# Editing a minibinder against a Bacteroidota nucleotidyltransferase substrate binding protein

The target was a nucleotidyltransferase substrate binding protein from Bacteroidota.

Target sequence: MELSEKYKIELSNPQKAVLSFEAALNTTFHHLDSIGNDLIQNGRIQKFEYCAELAWKISKMHVELSEGIISNSLKGVYKTMFQSALITEDQYSSLFKTIEDRNLLSHIYEEATYQIVYLNIQEHLKAFKILLGVLSKKGGRV

Starting binder: SELSEEEQKELEAVVLALLAGDAEAYREWREKRYAERKAAGESILEVLDEVEKEFLDALKKLGPRYKAAAEAQQ

Co-folded model of the target and the binder:
């Protein structure tokens, strides 16, 4: 399978993940006790984490195909995309915040870090949607 | 490149507020810090990494102290 065709196939996974994340954020759950609300919060945060991983992976593949650059860091991939004018400064800043918030989830203070992620979670969804729009239009070359 | 004493005190207060559950204080500090350095003409490629490093260094410094104190009160 050619790399361009593999990229188009691999793009479907992050697209589905972002749609699932959006659906989870737009669904209102009523009459939940504190345990139920915690489960919904955890589920939404887990979908955020999954989207962040898949967004990075597909962006990495795109950069490898378009620039011939191999980067194994989340920041490195998005920096390359910004320096290549594939994404704007505002888009880079928004994606950087997805990395920052994801990294906080692994660090220590789950209640406080969940609150940060939740405060920004709609902005993160928007960042992923815009990124996938860019990667779908420029999936070959510009 | 180095934080002033006032900047360091502000950052540590923000970290302590975050650890006590005030995530909005951290969000506001982060946005303000980005805006200040961007307005000063600094490169976004450096600013975002440097602001994150400032925060993570302070969090690593203060996090164990806060956690130990909270556990001692239980």
């Amino acid at each position: 399978m050619e790399l361009s065709e593999k990229y188009k196939i691999e793009l479907s996974n992050p697209q589905k993940a972002v749609l699932s994340f959006e659906a989870a954020l737009n669904t209102t759950f009523h009459h939940l006790d504190s345990i139920g609300n915690d489960l919904i919060q955890n589920g939404r945060i887990q979908k955020f984490e999954y989207c962040a991983e898949l967004a990075w992976k597909i962006s990495k593949m795109h950069v490898e195909l378009s620039e011939g650059i191999i980067s194994n860091s989340l920041k490195g991939v998005y920096k390359t995309m910004f320096q290549s004018a594939l994404i704007t400064e505002d888009q880079y800043s928004s994606l950087f915040k997805t990395i920052e918030d994801r990294n906080l989830l692994s660090h220590i203070y789950e209640e406080a870090t969940y609150q940060i992620v939740y405060l920004n979670i709609q902005e993160h969804l928007k960042a992923f949607k815009i990124l996938l729009g860019v990667l779908s239009k420029k999936g070959g070359r510009v | 490149s180095e934080l002033s004493e006032e900047e360091q005190k502000e950052l540590e207060a923000v970290v302590l507020a975050l650890l006590a559950g005030d995530a909005e204080a951290y969000r506001e500090w982060r946005e303000k810090r980005y805006a200040e350095r961007k307005a000063a003409g600094e490169s976004i490629l450096e600013v975002l990494d440097e602001v994150e490093k400032e925060f993570l260094d302070a969090l690593k410094k203060l996090g164990p102290r806060y956690k130990a104190a909270a556990e001692a009160q239980q």

Every structure and outcome here was computed, with nothing measured at the bench.

## Round 1: L18W + D49V + P64Y

In the starting binder, Leu18 on helix 1 rested against target Ala112 and Ile116. On helix 3, Asp49 formed salt bridges with target Lys75 and Lys79 and touched Phe96, while Pro64 grazed target Tyr109. For L18W + D49V + P64Y, predicted binding was far lower.

The variant could not be placed on the target with confidence. Crowding by tryptophan and loss of the aspartate's charge were both plausible causes.

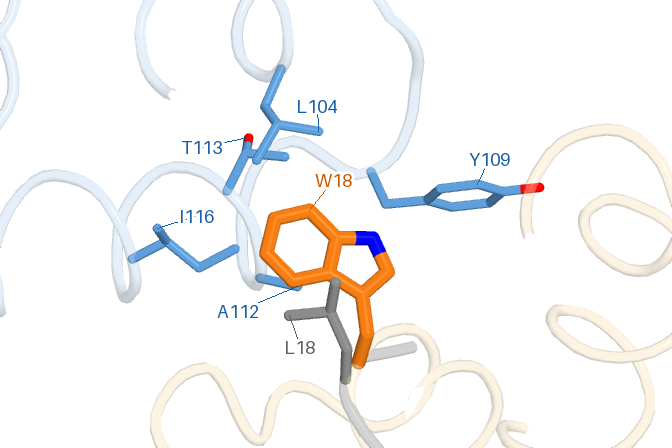
L18W overlaid on the earlier pose, with the old side chain gray, the new one orange and target residues, including Ala112 and Ile116, blue. Each close-up shows one of several predicted models, with close polar atoms joined by dashes; the text follows the consensus of the predictions, so the two can differ.

## Round 2: E52Q

Binder Glu52 on helix 3 paired with target Lys75 and lay against Phe96 and the like-charged Glu100. E52Q was worth a look, because removing that charge impaired predicted binding.

Gln52 hydrogen-bonded to target Lys75 and still touched Glu100, but left Phe96. Binder Ile44 also lost target Tyr92. The salt bridge was probably worth more than the nearby repulsion cost.

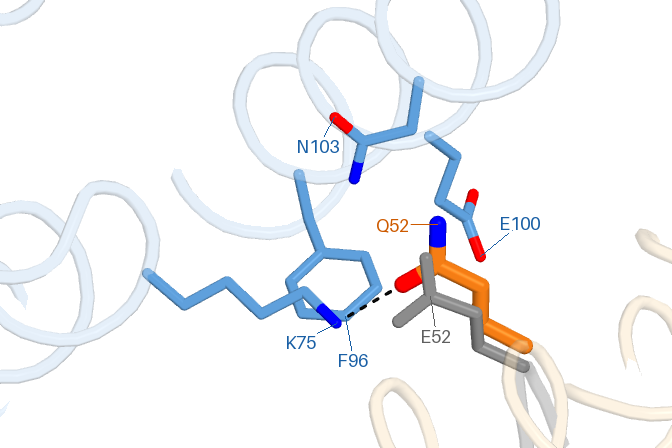
E52Q with target Lys75, Phe96, Glu100 and Asn103.

## Round 3: K38R

Binder Lys38 on helix 2 formed a salt bridge with target Glu89. Bottom line on K38R: predicted binding was about the same.

Arginine kept the bridge, suggesting that either positive side chain could serve, although binder Leu59 lost contact with target Tyr109. The starting design remained the current lead.

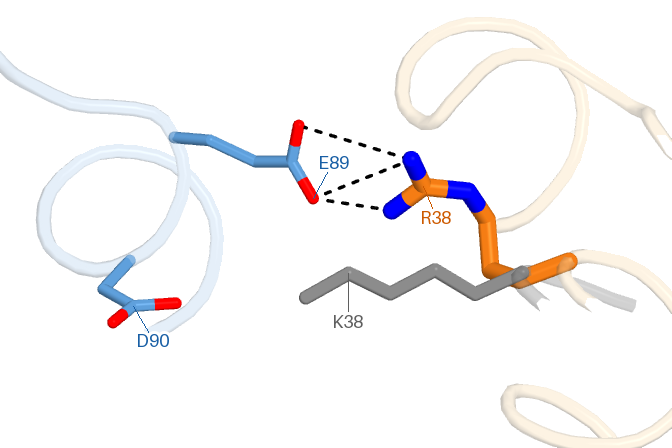
K38R with target Glu89 and Asp90.

## Round 4: Y26T

Binder Tyr26 on helix 2 sat against target Leu104 and Ile116. Introducing Y26T increased predicted affinity, and the variant became the current lead.

Thr26 kept only the Ile116 contact. Binder Leu56 reached target His107, binder Glu52 moved away from target Glu100, and binder Arg30 traded its Glu100 salt bridge for packing. Removing the bulky ring may have let the helices settle more comfortably.

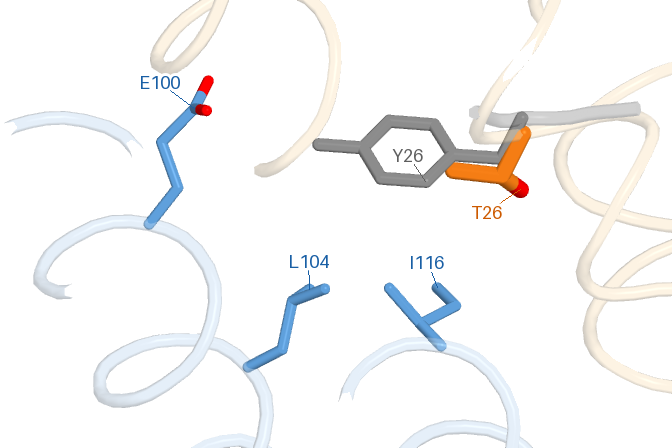
Y26T with target Glu100, Leu104 and Ile116.

## Round 5: E24V + R30N + L56V

On binder helix 2, Glu24 brushed target Leu119, while Arg30 lay against target Glu100 and paired with Asp101. Leu56 on helix 3 touched target His107. E24V + R30N + L56V on the target: a large predicted impairment.

Val24 still brushed Leu119, but Asn30 and Val56 had no lasting contacts, and binder Phe55 lost target Leu104. Losing arginine's reach and charge was a likely contributor, though it was not isolated.

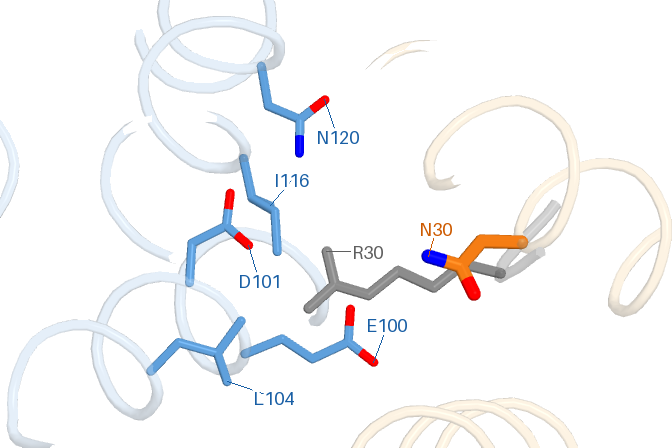
R30N with nearby target residues, including Glu100 and Asp101.

## Round 6: R30Y + D49V + K60H

Binder Arg30 and Asp49 held salt bridges to target Asp101 and to Lys75 and Lys79, respectively. Lys60 on binder helix 3 leaned on target His107. Should the binder carry R30Y + D49V + K60H, its affinity was expected to fall sharply.

Tyr30 only skimmed target Glu100, Val49 retained just target Phe96, and His60 hydrogen-bonded to target His107. That new bond apparently could not offset the salt bridges lost on both helices.

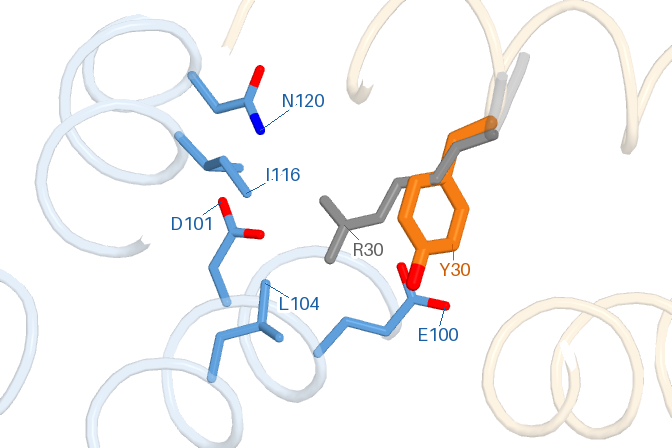
R30Y with target Glu100, Asp101 and their neighbours.

## Round 7: R27K + E46V + K60E

Arg27 on binder helix 2 hydrogen-bonded to target Asn120. On helix 3, Glu46 had no stable target contact and Lys60 touched target His107. For R27K + E46V + K60E, predicted binding was higher, and all three edits joined the current lead.

Lys27 kept the hydrogen bond, lay along target Leu119 and formed a salt bridge with Glu123. Val46 stayed off the interface, Glu60 grazed His107, and binder Arg30 regained its bridge to target Glu100. The added charge pairs offered a plausible explanation, but no single edit could be credited.

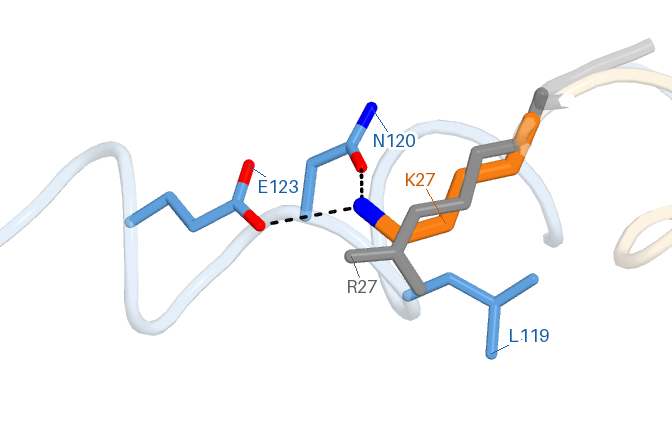
R27K with target Leu119, Asn120 and Glu123.

## Round 8: E24V + K38E

Binder Glu24 rested on target Leu119, and binder Lys38 paired with target Glu89. E24V + K38E merited a look, because it weakened modelled binding.

Val24 scarcely reached Leu119, and Glu38 put a negative charge beside Glu89. Turning attraction into repulsion probably hurt, consistent with arginine being tolerated there, though the looser contact at position 24 may also have mattered.

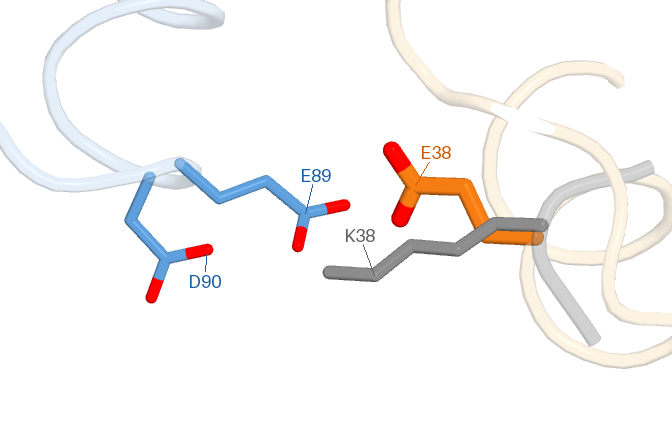
K38E with target Glu89 and Asp90.

## Round 9: L18V

Binder Leu18 covered target Ala112 and Ile116. Bottom line on L18V: poorer predicted binding.

Val18 reached only Ile116. Binder Lys27 also lost its hydrogen bond to target Asn120, and binder Phe55 came off target Leu104. Valine was hydrophobic but seemed too short to span this patch.

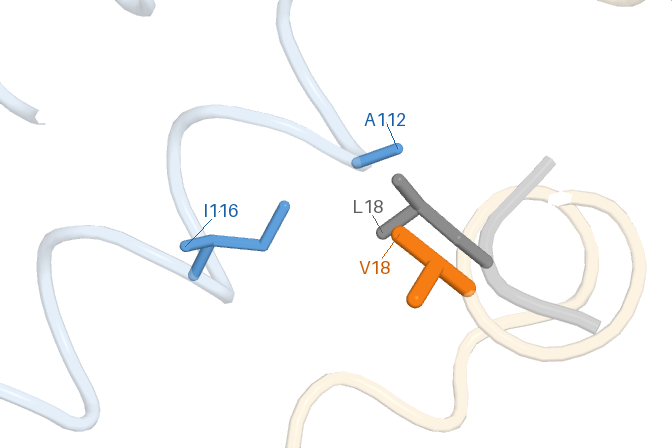
L18V with target Ala112 and Ile116.

## Round 10: L48H + E52D + L56I

On binder helix 3, Leu48 nestled against target Tyr92, Ser93 and Phe96. Binder Glu52 paired with target Lys75 and touched Phe96 and Glu100, while binder Leu56 skimmed target Leu104 and His107. Introducing L48H + E52D + L56I decreased computed affinity.

His48 hydrogen-bonded to Ser93 but lost Tyr92. Asp52 kept the salt bridge and bonded to target Asn103 but lost Phe96, and Ile56 settled against His107. The new polar contacts seemed a poor exchange for packing against the target's aromatic rings.

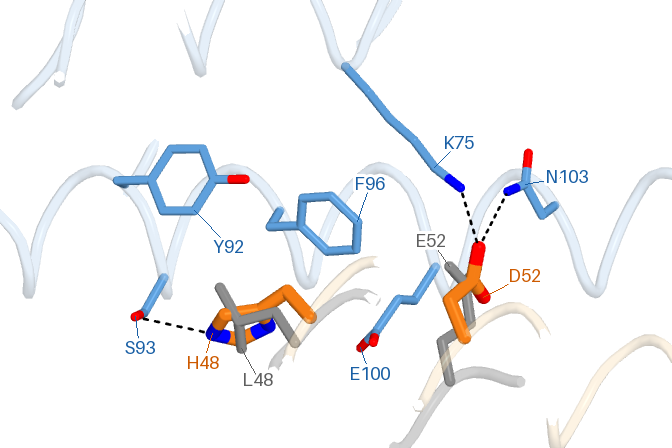
E52D and L48H with target Lys75, Tyr92, Ser93, Phe96, Glu100 and Asn103.

## Round 11: E31D + K38Y + L59F

On binder helix 2, Glu31 sat near the like-charged target Glu123, and Lys38 paired with target Glu89. Leu59 on helix 3 touched target His107 and Tyr109. E31D + K38Y + L59F on the target: a severe impairment, as modelled.

No reliable pose emerged, so contacts could not explain the result. Tyrosine could not supply the salt bridge, and phenylalanine might have crowded the target loop.

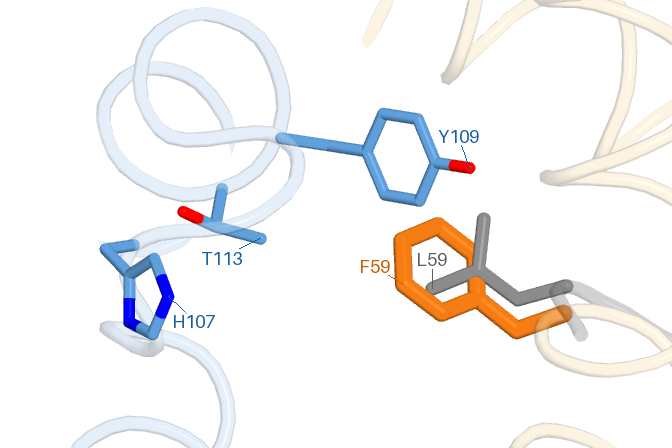
L59F with target His107, Tyr109 and Thr113.

## Round 12: P64Y

Binder Pro64 made only glancing contact with target Tyr109. With P64Y alone in the current lead, affinity was predicted to fall.

Tyr64 found no consistent partner, and binder Leu59 lost target His107. Proline's constrained backbone may have helped position this part of helix 3 against the target loop.

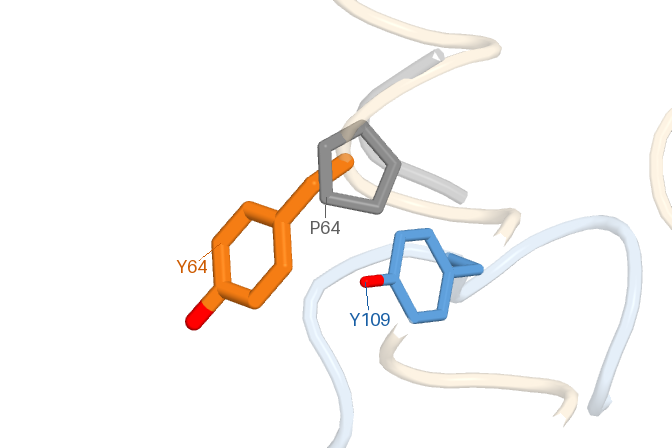
P64Y with target Tyr109.

## Round 13: L19S + L45Y + D49Q

Leu19 on binder helix 1 touched target Tyr109, and Leu45 on helix 3 fitted among target Lys79, Phe82, Gln83 and Tyr92. Binder Asp49 bridged target Lys75 and Lys79. For L19S + L45Y + D49Q, predicted binding was lower.

Ser19 hardly reached Tyr109, Tyr45 lost Gln83, and Gln49 lost both salt bridges, merely grazing target Phe96. As with valine, neutralizing position 49 probably contributed, but it was never tested alone.

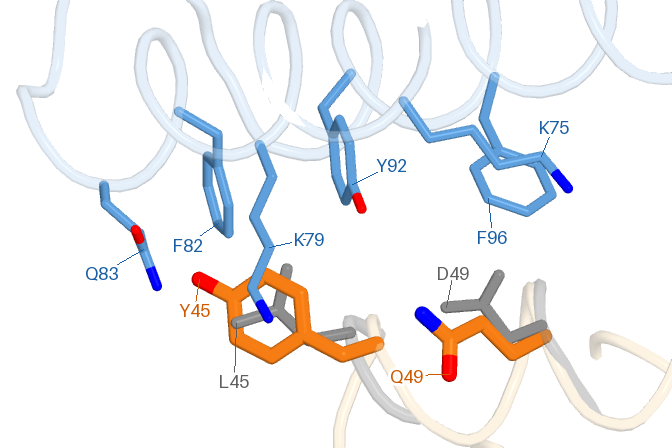
L45Y and D49Q with target Lys75, Lys79, Phe82, Gln83, Tyr92 and Phe96.

## Round 14: A23H + K38E

On binder helix 2, Ala23 lay against target Gln115 and Ile116, and Lys38 paired with target Glu89. A23H + K38E was notable because it greatly impaired predicted binding.

The binder adopted a different pose, with His23 against target Glu111 and Tyr114 and binder Glu38 left without a stable partner. Histidine may not have fitted alanine's space, and the charge reversal probably added to the loss.

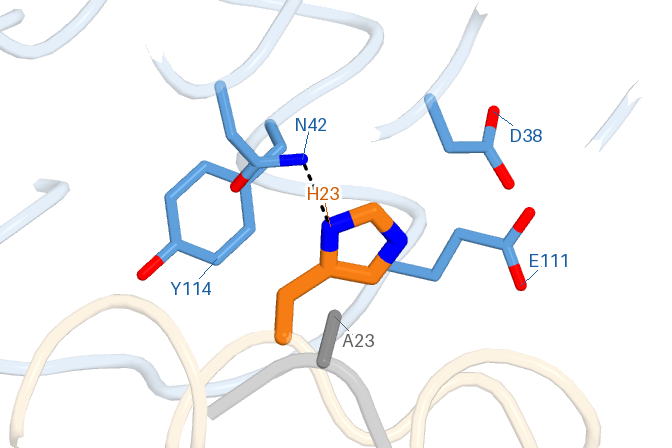
A23H with target Asp38, Asn42, Glu111 and Tyr114, the earlier binder overlaid on the variant's pose.

## Round 15: A23V

Binder Ala23 presented just a methyl side chain to target Gln115 and Ile116. Bottom line on A23V: far poorer predicted binding.

Val23 kept both contacts and added target Leu119, so the contacts alone did not explain the drop. Taken with the histidine result, it suggested that close approach here required a very small residue.

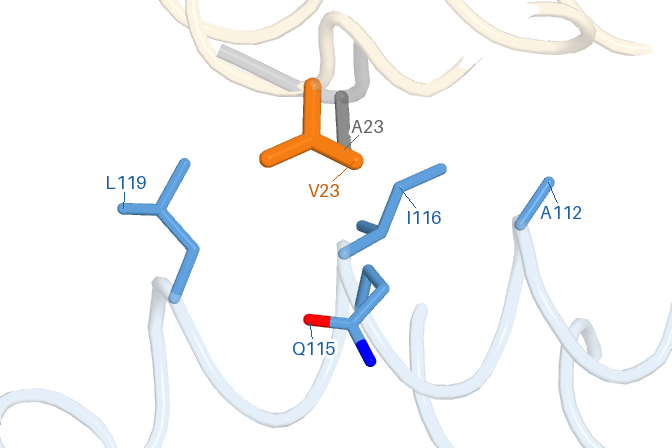
A23V with target Ala112, Gln115, Ile116 and Leu119.

## Round 16: T26Q + Y34I

On binder helix 2, Thr26 touched target Ile116, and Tyr34 by now only brushed target Glu89 and Ser93. Introducing T26Q + Y34I raised predicted affinity, and both edits entered the current lead.

Gln26 kept Ile116, Ile34 made no lasting target contact, and binder Arg30 gained packing against target Lys97, despite their like charges. These contacts did not clearly explain the gain. Glutamine suits a helix better than threonine and may have steadied it without restoring tyrosine's bulk, but neither edit was isolated.

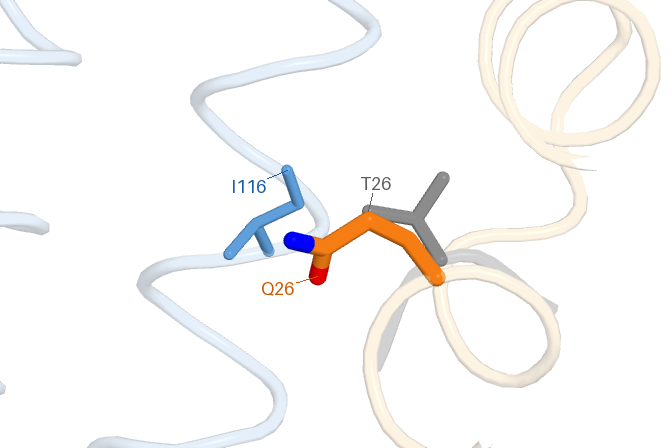
T26Q with target Ile116.

## Round 17: I44Q

Ile44 on binder helix 3 was tucked against target Phe82, Glu89 and Tyr92. Should the binder carry I44Q, its affinity was expected to drop steeply.

Gln44 left all those partners and touched target Tyr50 instead. A polar amide was probably a poor substitute for a hydrophobic anchor on this largely aromatic patch.

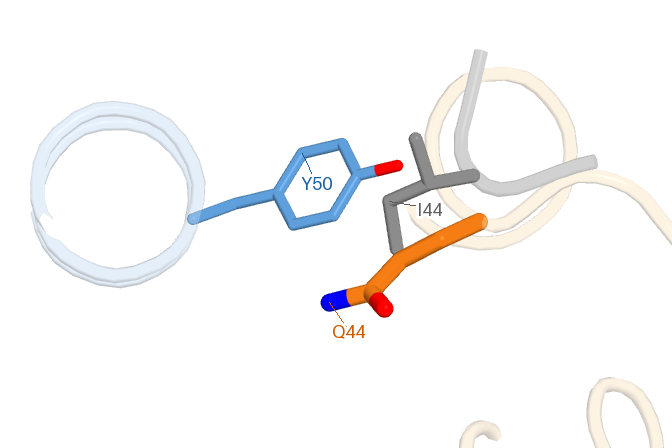
I44Q with target Tyr50, the earlier binder overlaid on the variant's pose.

## The final design

The best design was the lead from round 16, carrying Y26Q + R27K + Y34I + E46V + K60E relative to the start. Its predicted binding was far better than the starting binder's, and its interface was modelled with confidence.

Final binder: SELSEEEQKELEAVVLALLAGDAEAQKEWREKRIAERKAAGESILVVLDEVEKEFLDALEKLGPRYKAAAEAQQ

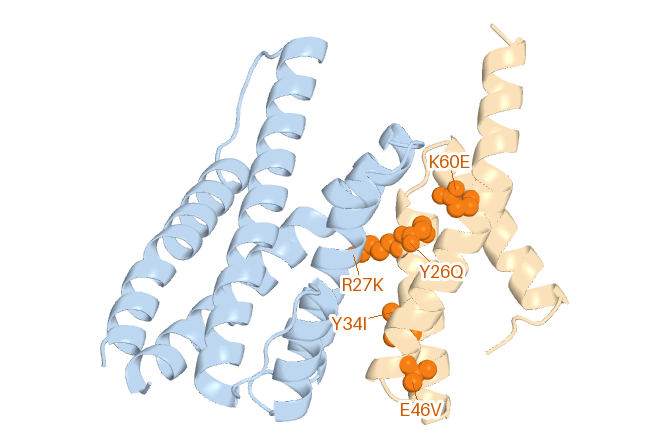
The final complex, with the target pale blue, the binder pale orange and side chains that differ from the start as orange spheres.

## What this target wants from a binder

The predictions favored aliphatic side chains at binder Ile44, Leu45 and Leu48, against the surface formed by target Phe82, Tyr92 and Phe96. A second hydrophobic group placed binder Leu18, Leu19, Phe55 and Leu59 around target Leu104, Tyr109 and Ile116. Single edits most directly supported keeping Ile44 and Leu18, along with the small Ala23 and the rigid Pro64.

They also favored complementary charges: acidic binder Asp49 and Glu52 facing the target's Lys75 and Lys79 patch, and basic binder Lys27, Arg30 and Lys38 facing target Glu123, Glu100 and Glu89, respectively. Arginine served about equally at binder position 38, and a non-aromatic polar residue was preferred at 26.

The changes to avoid in the binder, by these predictions, were enlarging Ala23, making Ile44 polar, shortening Leu18, neutralizing Glu52 and replacing Pro64 with tyrosine. Removing or reversing the charges at positions 30, 38 and 49 also looked unfavorable, although that evidence came only from combined edits.